# Substitutions in a thioesterase minibinder

The starting design was a 75-residue minibinder modelled against a thioesterase from Nocardioides. The structures were computed rather than measured, so every effect on binding described here is a prediction.

Target sequence: MTGVSTLPTVEQARSLPLWKETVVGEDAIDENGHMNITVYFRDAAFAPWDRLGELGLAQTYIDDRRKSMFTVEHRVKYLGELRLGEPYAVHFGIAARTDKALHGMSFIVDTARDRISCTMEMVWLHVSMESRRTEPFPDDVRDTLDAQIALNPWLAEVATGLSIAG

Starting design: MIEKLAEEYAEVIDFLLDGEDYNYEVYVHEEFDEDSDIPSKSQLDFEDPDGNYYRVILYWDKDGKLIKKEVSSSN

Here is the predicted structure of the unmutated complex.
Amino acid sequence: MTGVSTLPTVEQARSLPLWKETVVGEDAIDENGHMNITVYFRDAAFAPWDRLGELGLAQTYIDDRRKSMFTVEHRVKYLGELRLGEPYAVHFGIAARTDKALHGMSFIVDTARDRISCTMEMVWLHVSMESRRTEPFPDDVRDTLDAQIALNPWLAEVATGLSIAG
Amino acid sequence: MIEKLAEEYAEVIDFLLDGEDYNYEVYVHEEFDEDSDIPSKSQLDFEDPDGNYYRVILYWDKDGKLIKKEVSSSN
Repeated sequence: MTGVSTLPTVEQARSLPLWKETVVGEDAIDENGHMNITVYFRDAAFAPWDRLGELGLAQTYIDDRRKSMFTVEHRVKYLGELRLGEPYAVHFGIAARTDKALHGMSFIVDTARDRISCTMEMVWLHVSMESRRTEPFPDDVRDTLDAQIALNPWLAEVATGLSIAG
Repeated sequence: MIEKLAEEYAEVIDFLLDGEDYNYEVYVHEEFDEDSDIPSKSQLDFEDPDGNYYRVILYWDKDGKLIKKEVSSSN
């Protein structure tokens, strides 16, 4: 395992695109009244899918261009409890790319305590559905991803728990 | 698809944590067969606060159903 990664400020994390803002419901707690780890993982993992869809890189990308993004790595940190009825927000940003790989990071923010309760770094590989092999991003997709990365240049300096190559 | 995998990963993580406090880190790696959008194998690596290292390997069928779980540990 790599060493401890740097956490951003809550202000930085909340500047990233918001996926959802909600409260911990009864269906999300364990027997101790704390939010289940399953909910942290699920929320952190879903946020990027919605964002990639907004950028044309999810289902329509598969349907129209026969290309996809396969998640191949996660690194998850569970940093703080959330309890029934407590508010939290889930934010996601694109941190970096190579010719063939995308790196992003989700943050679950405890908005009552003003702290980051969970982080998830993720790496996707760009894949042709025809060849079933990794391949470089098309030029237009590279431009789209680079624009997203440029919005949050600090994120690449925080998202250091996974390595992308290529 | 990510929903089904996320549920299984989270259940493994929850089992390994055994209700303990936070400040944990988990690494997940996924392998894909040539013909599938579903991983054939997922590897989860976890270190508990005492420094024990756990590795769980999950094997999936072509429909995304868990068919086997292998757990190992070292310290």

The binder's first strand, residues 23 to 30, lay alongside the target strand running from Val72 to Tyr78, joined to it by backbone hydrogen bonds. Its first helix rested against target Ile37, Thr38, Phe41 and Arg42. Loops flanked the paired strand, with binder Tyr22 near target Tyr78 and binder Phe32 against target Phe70.

Each variant was built from and compared with the template, meaning the best design so far. Substitutions always refer to the binder.

## Y22R

Tyr22, in the loop before the binder's first strand, lay against target Tyr78, Leu79, Gly80 and Glu81. With arginine there, predicted affinity decreased. The variant could not be placed reliably on the target. A flat ring probably covered this patch better than a flexible, charged chain, even with an acidic residue nearby.

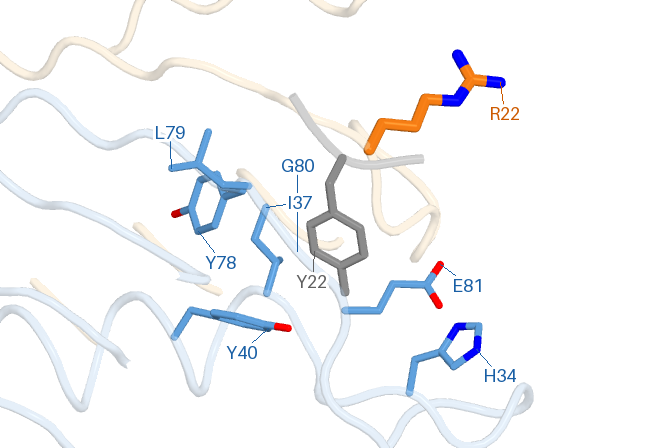
Y22R near target Tyr78, Leu79, Gly80 and Glu81, with the old side chain gray, the new one orange and target residues blue. Throughout, dashed lines are the polar contacts of just the one model drawn; some don't hold up in repeat predictions, and the text doesn't count them.

## E3R

Glu3, near the binder's N-terminus, only grazed target Phe46. The arginine variant ranked about level with the template and was not kept. Arg3 leaned on Phe46, and binder Asp14 reached target Ile37, but neither contact brought a clear benefit.

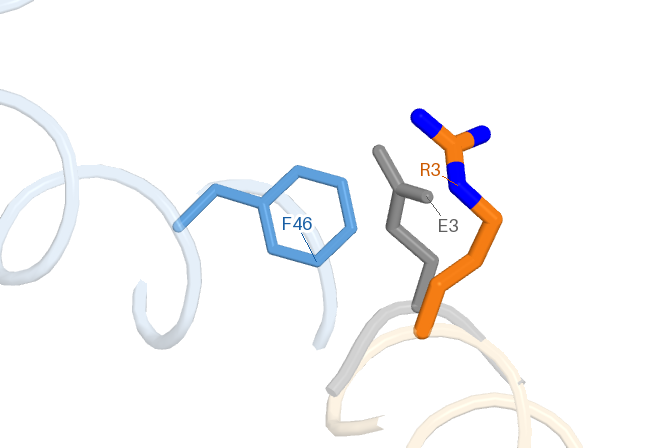
E3R beside target Phe46.

## E3G and E25D

This variant removed the Glu3 side chain near target Phe46 and shortened Glu25, a strand residue that formed salt bridges with target Arg75 and Lys77. Predicted affinity was essentially unchanged, and the template stayed. The Gly3 backbone hydrogen-bonded to target Thr71, while Asp25 touched both basic residues but bridged only to Arg75. A shorter acid appeared tolerable, at least in this combination.

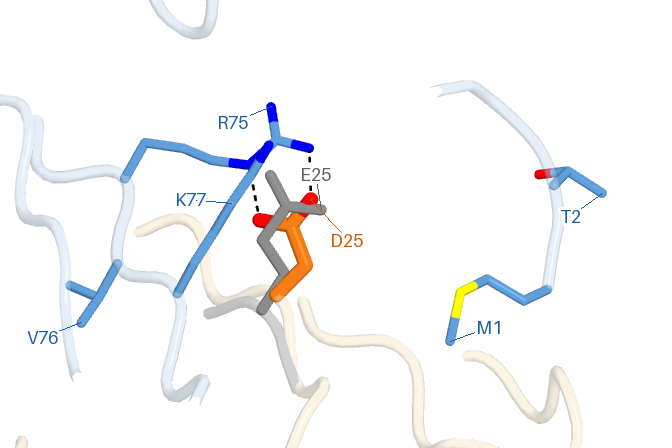
E25D with target Arg75, Val76 and Lys77.

## V28F

Val28, in the paired strand, rested against target His74 and shared backbone hydrogen bonding with it. Phenylalanine came out behind in the prediction. No dependable binding position emerged. The ring may have been too bulky for the space, and it also gave up the β-branching that favors a strand.

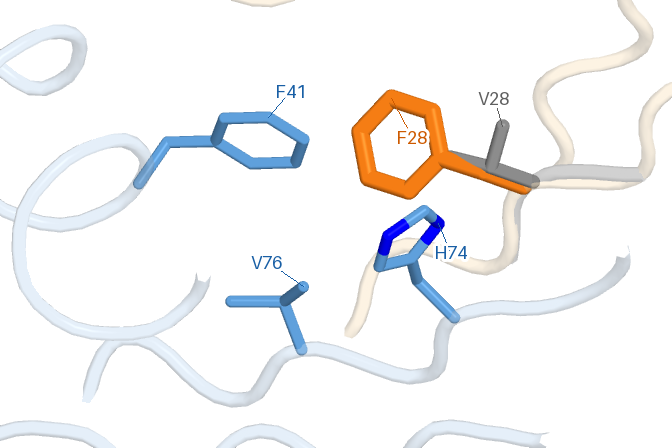
V28F among target Phe41, His74 and Val76.

## E25R

Here the charge was reversed at Glu25, the partner of target Arg75 and Lys77. The variant was expected to be a much weaker binder, and its placement was uncertain. The likely cause was electrostatic: arginine removed the salt bridges and put a positive charge beside two others.

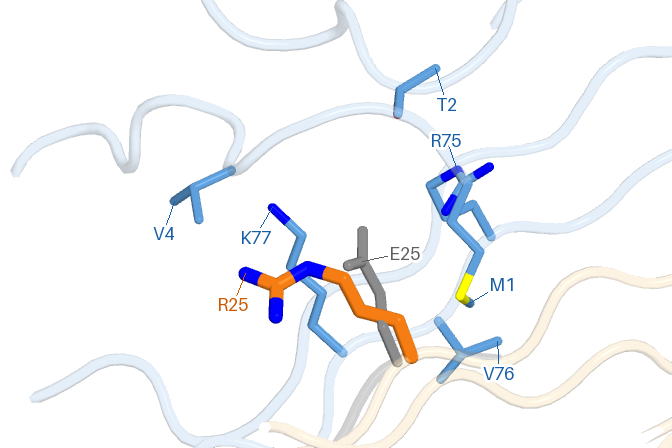
E25R, overlaid on the template's pose, near target Arg75 and Lys77.

## A10R, N23D, E25L and E47Y

In the binder's helix, Ala10 sat against target Ile37 and Thr38. Asn23 paired through its backbone with target Tyr78, Glu25 bridged to target Arg75 and Lys77, and Glu47, in the second strand, brushed target Met1. Replacing all four lowered predicted affinity sharply, leaving no trustworthy pose. Losing the acid at 25 and crowding the helix with arginine were both plausible causes, but they could not be separated from the other changes.

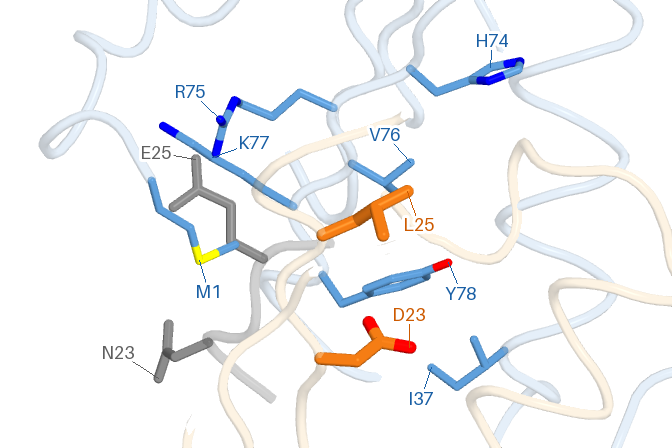
E25L and N23D, overlaid on the template's pose, near target Arg75, Lys77 and Tyr78.

## Y22T and Y27N

Two tyrosines became small polar residues. Tyr22 had covered target residues 78 to 81, while Tyr27, in the paired strand, had hydrogen-bonded to target Glu73 and touched target Leu162. The pair ranked lower, with no well-defined complex. Threonine and asparagine offer much less surface than an aromatic ring, and either loss could have mattered.

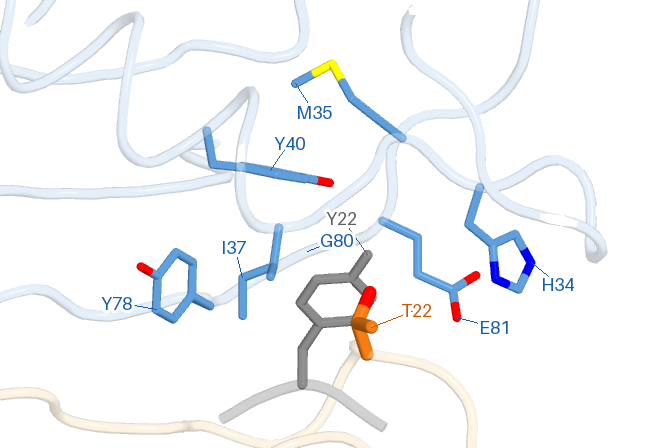
Y22T near target Tyr78, Gly80 and Glu81.

## E8L, E25K, Y27K and S36Y

Glu8, in the helix, had no lasting target contact, and Ser36, in a loop, lightly touched target Phe70 and Arg132. Glu25 and Tyr27 engaged the target strand from Glu73 to Lys77. Together, the substitutions were expected to hurt badly. The binder's position became unclear. Two lysines near target Arg75 and Lys77 suggested repulsion, consistent with E25R, though no single change could be blamed.

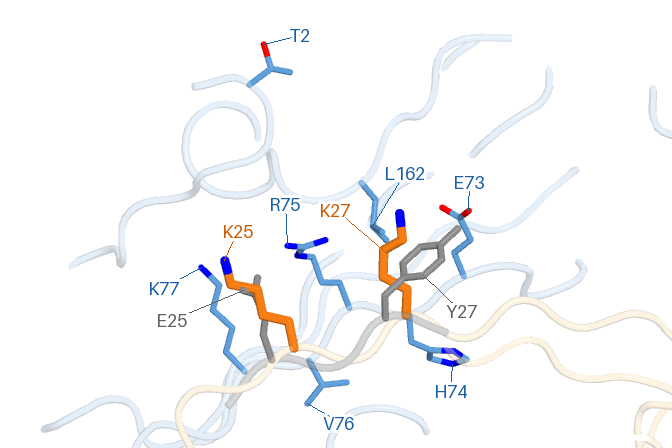
Y27K and E25K facing target Glu73, Arg75, Lys77 and Leu162.

## I2F, E7S, I13W and D45F

Binder Ile2 touched target Phe46. In the helix, Glu7 formed a salt bridge with target Arg42 and Ile13 met target Ile37, while Asp45, in the second strand, skimmed target Met1. This variant finished far behind in the prediction and had no reliable pose. It added three large rings and removed a bridging acid, so crowding, lost attraction or both may have been responsible.

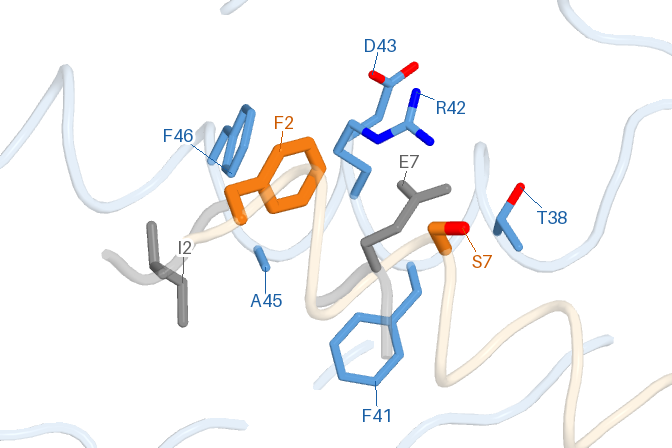
I2F and E7S, overlaid on the template's pose, near target Phe41, Arg42 and Phe46.

## E30N

Glu30, at the end of the paired strand, touched target Val72 and hydrogen-bonded to it through the backbone. Predicted affinity increased with asparagine, and this variant became the template. Asn30 kept both interactions and added a hydrogen bond to the backbone of target Thr71, while binder Ala6 gained contact with target Arg42. Unlike a carboxylate, an amide can donate hydrogen bonds, and shedding a negative charge near target Glu73 may also have helped.

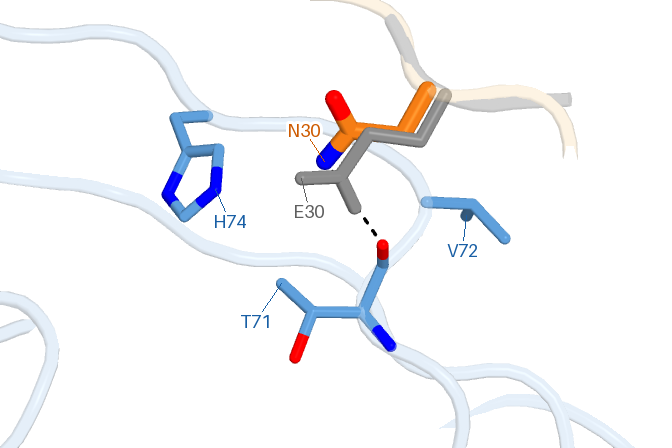
E30N beside target Thr71, Val72 and His74.

## E25M and Y27M

In the new template, Glu25 bridged to target Arg75, and Tyr27 hydrogen-bonded to target Glu73 while lying against target Arg75 and Leu162. The double methionine variant ranked lower. Met25 still touched Arg75 and Lys77, and Met27 still touched Arg75 and Leu162, but both polar links were gone. Binder His29 picked up a hydrogen bond to Glu73, while binder Asp14 approached the like-charged target Asp30. Nonpolar contact seemed a poor replacement for the lost polar pairings.

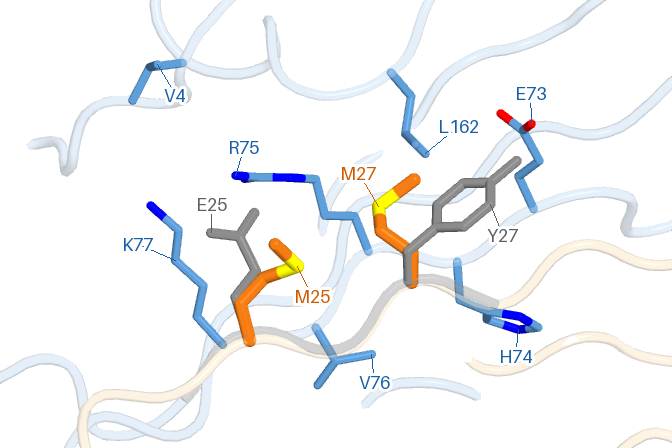
Y27M and E25M with target Glu73, Arg75, Lys77 and Leu162.

## E7D and Y27F

These substitutions shortened Glu7, which bridged to target Arg42, and removed the hydroxyl that linked Tyr27 to target Glu73. The result was a weaker predicted binder. Asp7 lost the bridge and only grazed target Thr38, while Phe27 kept its contacts with target Arg75 and Leu162 but lost Glu73. Either loss could have outweighed new contacts elsewhere, including a hydrogen bond from binder Tyr9 to target Tyr78.

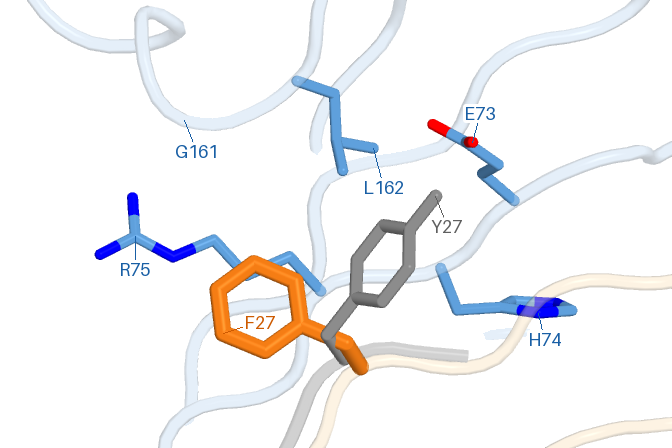
Y27F near target Glu73, Arg75 and Leu162.

## V28I and Y53E

Val28 lay against target His74, whereas Tyr53, in the binder's third strand, had no steady contact with the target. The variant came out ahead in the prediction and replaced the template. Ile28 kept the His74 interactions and also reached target Phe41, and binder Asp35 met target Arg132. Glu53 stayed clear of the target. Isoleucine adds one carbon while remaining β-branched, which may have filled space that phenylalanine overfilled, although a contribution from Y53E could not be excluded.

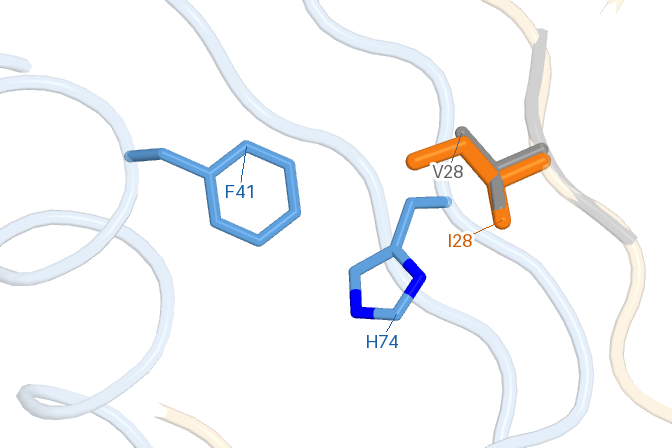
V28I with target Phe41 and His74.

## E3D, E7D, N23G and Y24A

Binder Glu3 now rested on target Phe46, and Glu7 bridged to target Arg42. Asn23 and Tyr24 both made backbone hydrogen bonds with target Tyr78, and the Tyr24 ring touched that residue and target Ile37. Shrinking all four side chains raised predicted affinity, and the set was carried forward.

Asp3 kept Phe46, Gly23 and Ala24 kept the backbone bonds, and Asp7 held the Arg42 bridge it had lacked in the variant with Y27F. Binder Asp14, Leu17 and Asp21 gained contacts with target Thr38, Tyr78 and Ile37, respectively. Removing the ring may have let the helix and adjoining loop settle closer, but no substitution in this set was tested alone.

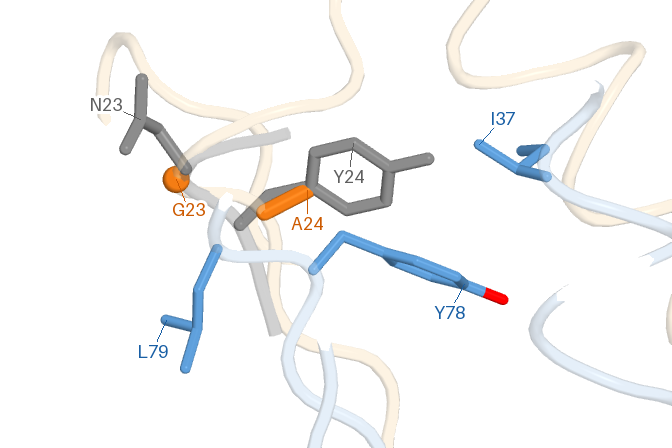
Y24A and N23G near target Ile37, Tyr78 and Leu79.

## E20K

Glu20, in the loop after the binder's helix, had no stable target contact. Lysine was expected to help, and it joined the template. Lys20 made no steady contact either, so the contacts did not explain the gain. A longer-range effect of making this acidic loop less negative was one possibility.

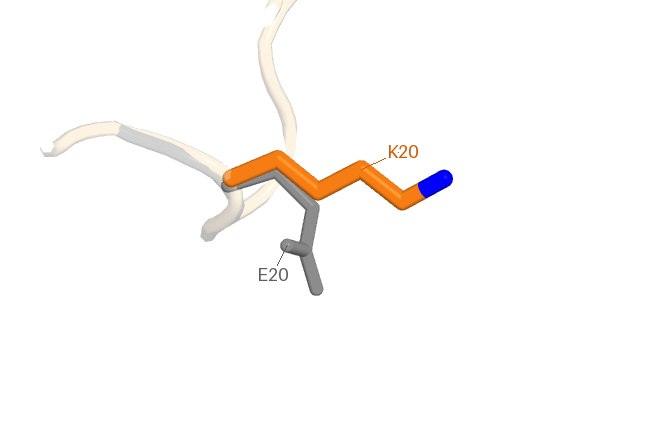
E20K, with no target residue close enough to be drawn.

## H29Y and N30Y

At the end of the paired strand, His29 lightly touched target Val72 and Glu73, while Asn30 hydrogen-bonded to the backbones of target Thr71 and Val72. With two tyrosines, the variant ranked higher and became the template. Tyr29 lay against Glu73. Tyr30 kept the Val72 backbone bond and spread across target residues 71 to 74, exchanging the Thr71 hydrogen bond for one to His74. This broader coverage probably outweighed a few contacts lost elsewhere, including that of binder Ala6 with target Phe41.

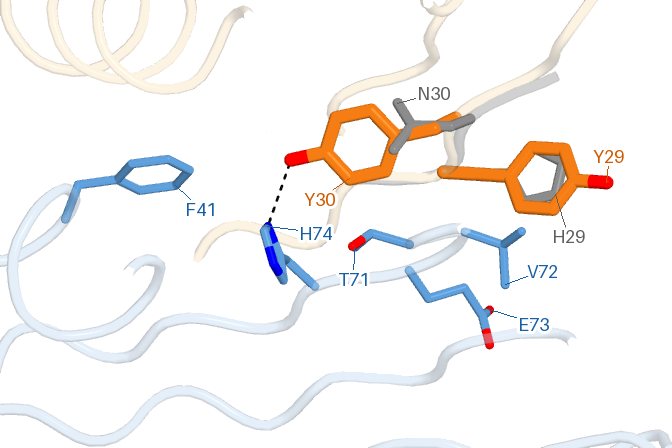
N30Y and H29Y along target Thr71, Val72, Glu73 and His74.

## D7E

Asp7 touched target Arg42 and formed a salt bridge with it. Restoring glutamate made no clear difference to predicted affinity, so aspartate stayed. Glu7 also made the bridge, and binder Met1 gained contact with target Trp49. In this template, either acid seemed able to reach its partner.

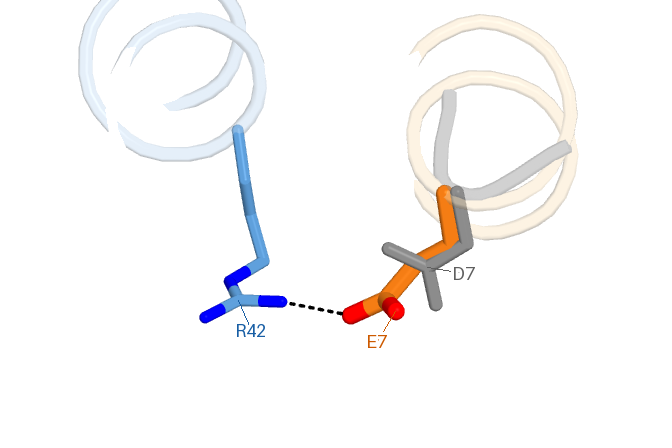
D7E beside target Arg42.

## Y29I

Tyr29 lay against target Glu73. The isoleucine variant ranked about the same and was not adopted. Ile29 lost that contact and only brushed target Val72. The ring at 29 therefore seemed dispensable, pointing to Tyr30 as the likelier source of the gain from the two tyrosines.

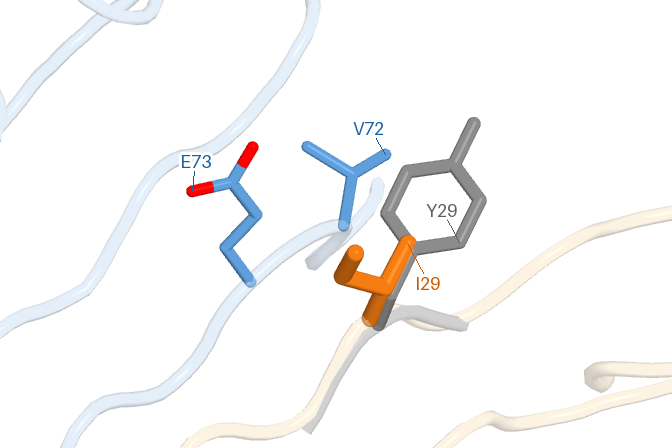
Y29I near target Val72 and Glu73.

## The final design

The best design was the template produced by H29Y and N30Y. Relative to the start, it carried E3D, E7D, E20K, N23G, Y24A, V28I, H29Y, E30Y and Y53E. It ranked far higher than the starting design in the prediction, and its interface was modelled with confidence.

Final sequence: MIDKLADEYAEVIDFLLDGKDYGAEVYIYYEFDEDSDIPSKSQLDFEDPDGNEYRVILYWDKDGKLIKKEVSSSN

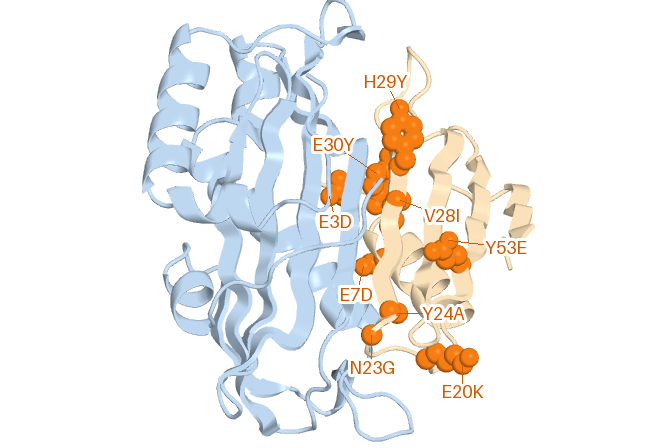
The final complex, with the target pale blue, the binder pale orange and side chains that differ from the start shown as orange spheres.

## What this target wants from a binder

The predictions favor a binder strand paired with target Val72 to Tyr78, supported by a helix against target Ile37, Thr38, Phe41 and Arg42. Along that strand, they favor an acid at binder position 25, facing target Arg75 and Lys77, and tyrosine at 27, whose hydroxyl reaches target Glu73. Every variant that gave up either ranked lower, although position 27 was never changed alone. Position 28 appears to suit a medium, β-branched side chain near target Phe41 and His74. Position 30 did better with a neutral hydrogen-bond donor, and best with tyrosine.

Beside the strand, the models favor keeping Tyr22 against target Leu79 to Glu81 and an acid at position 7 for target Arg42. Small residues can serve at 23 and 24, where the backbone does the pairing, and positions 3 and 29 appear tolerant. Lysine is favored at 20, though no contact accounts for it.

The changes to avoid, according to these predictions, are a positive charge at 25, phenylalanine at 28, loss of the tyrosines at 22 and 27, and, less certainly, bulky additions to the helix face that meets the target.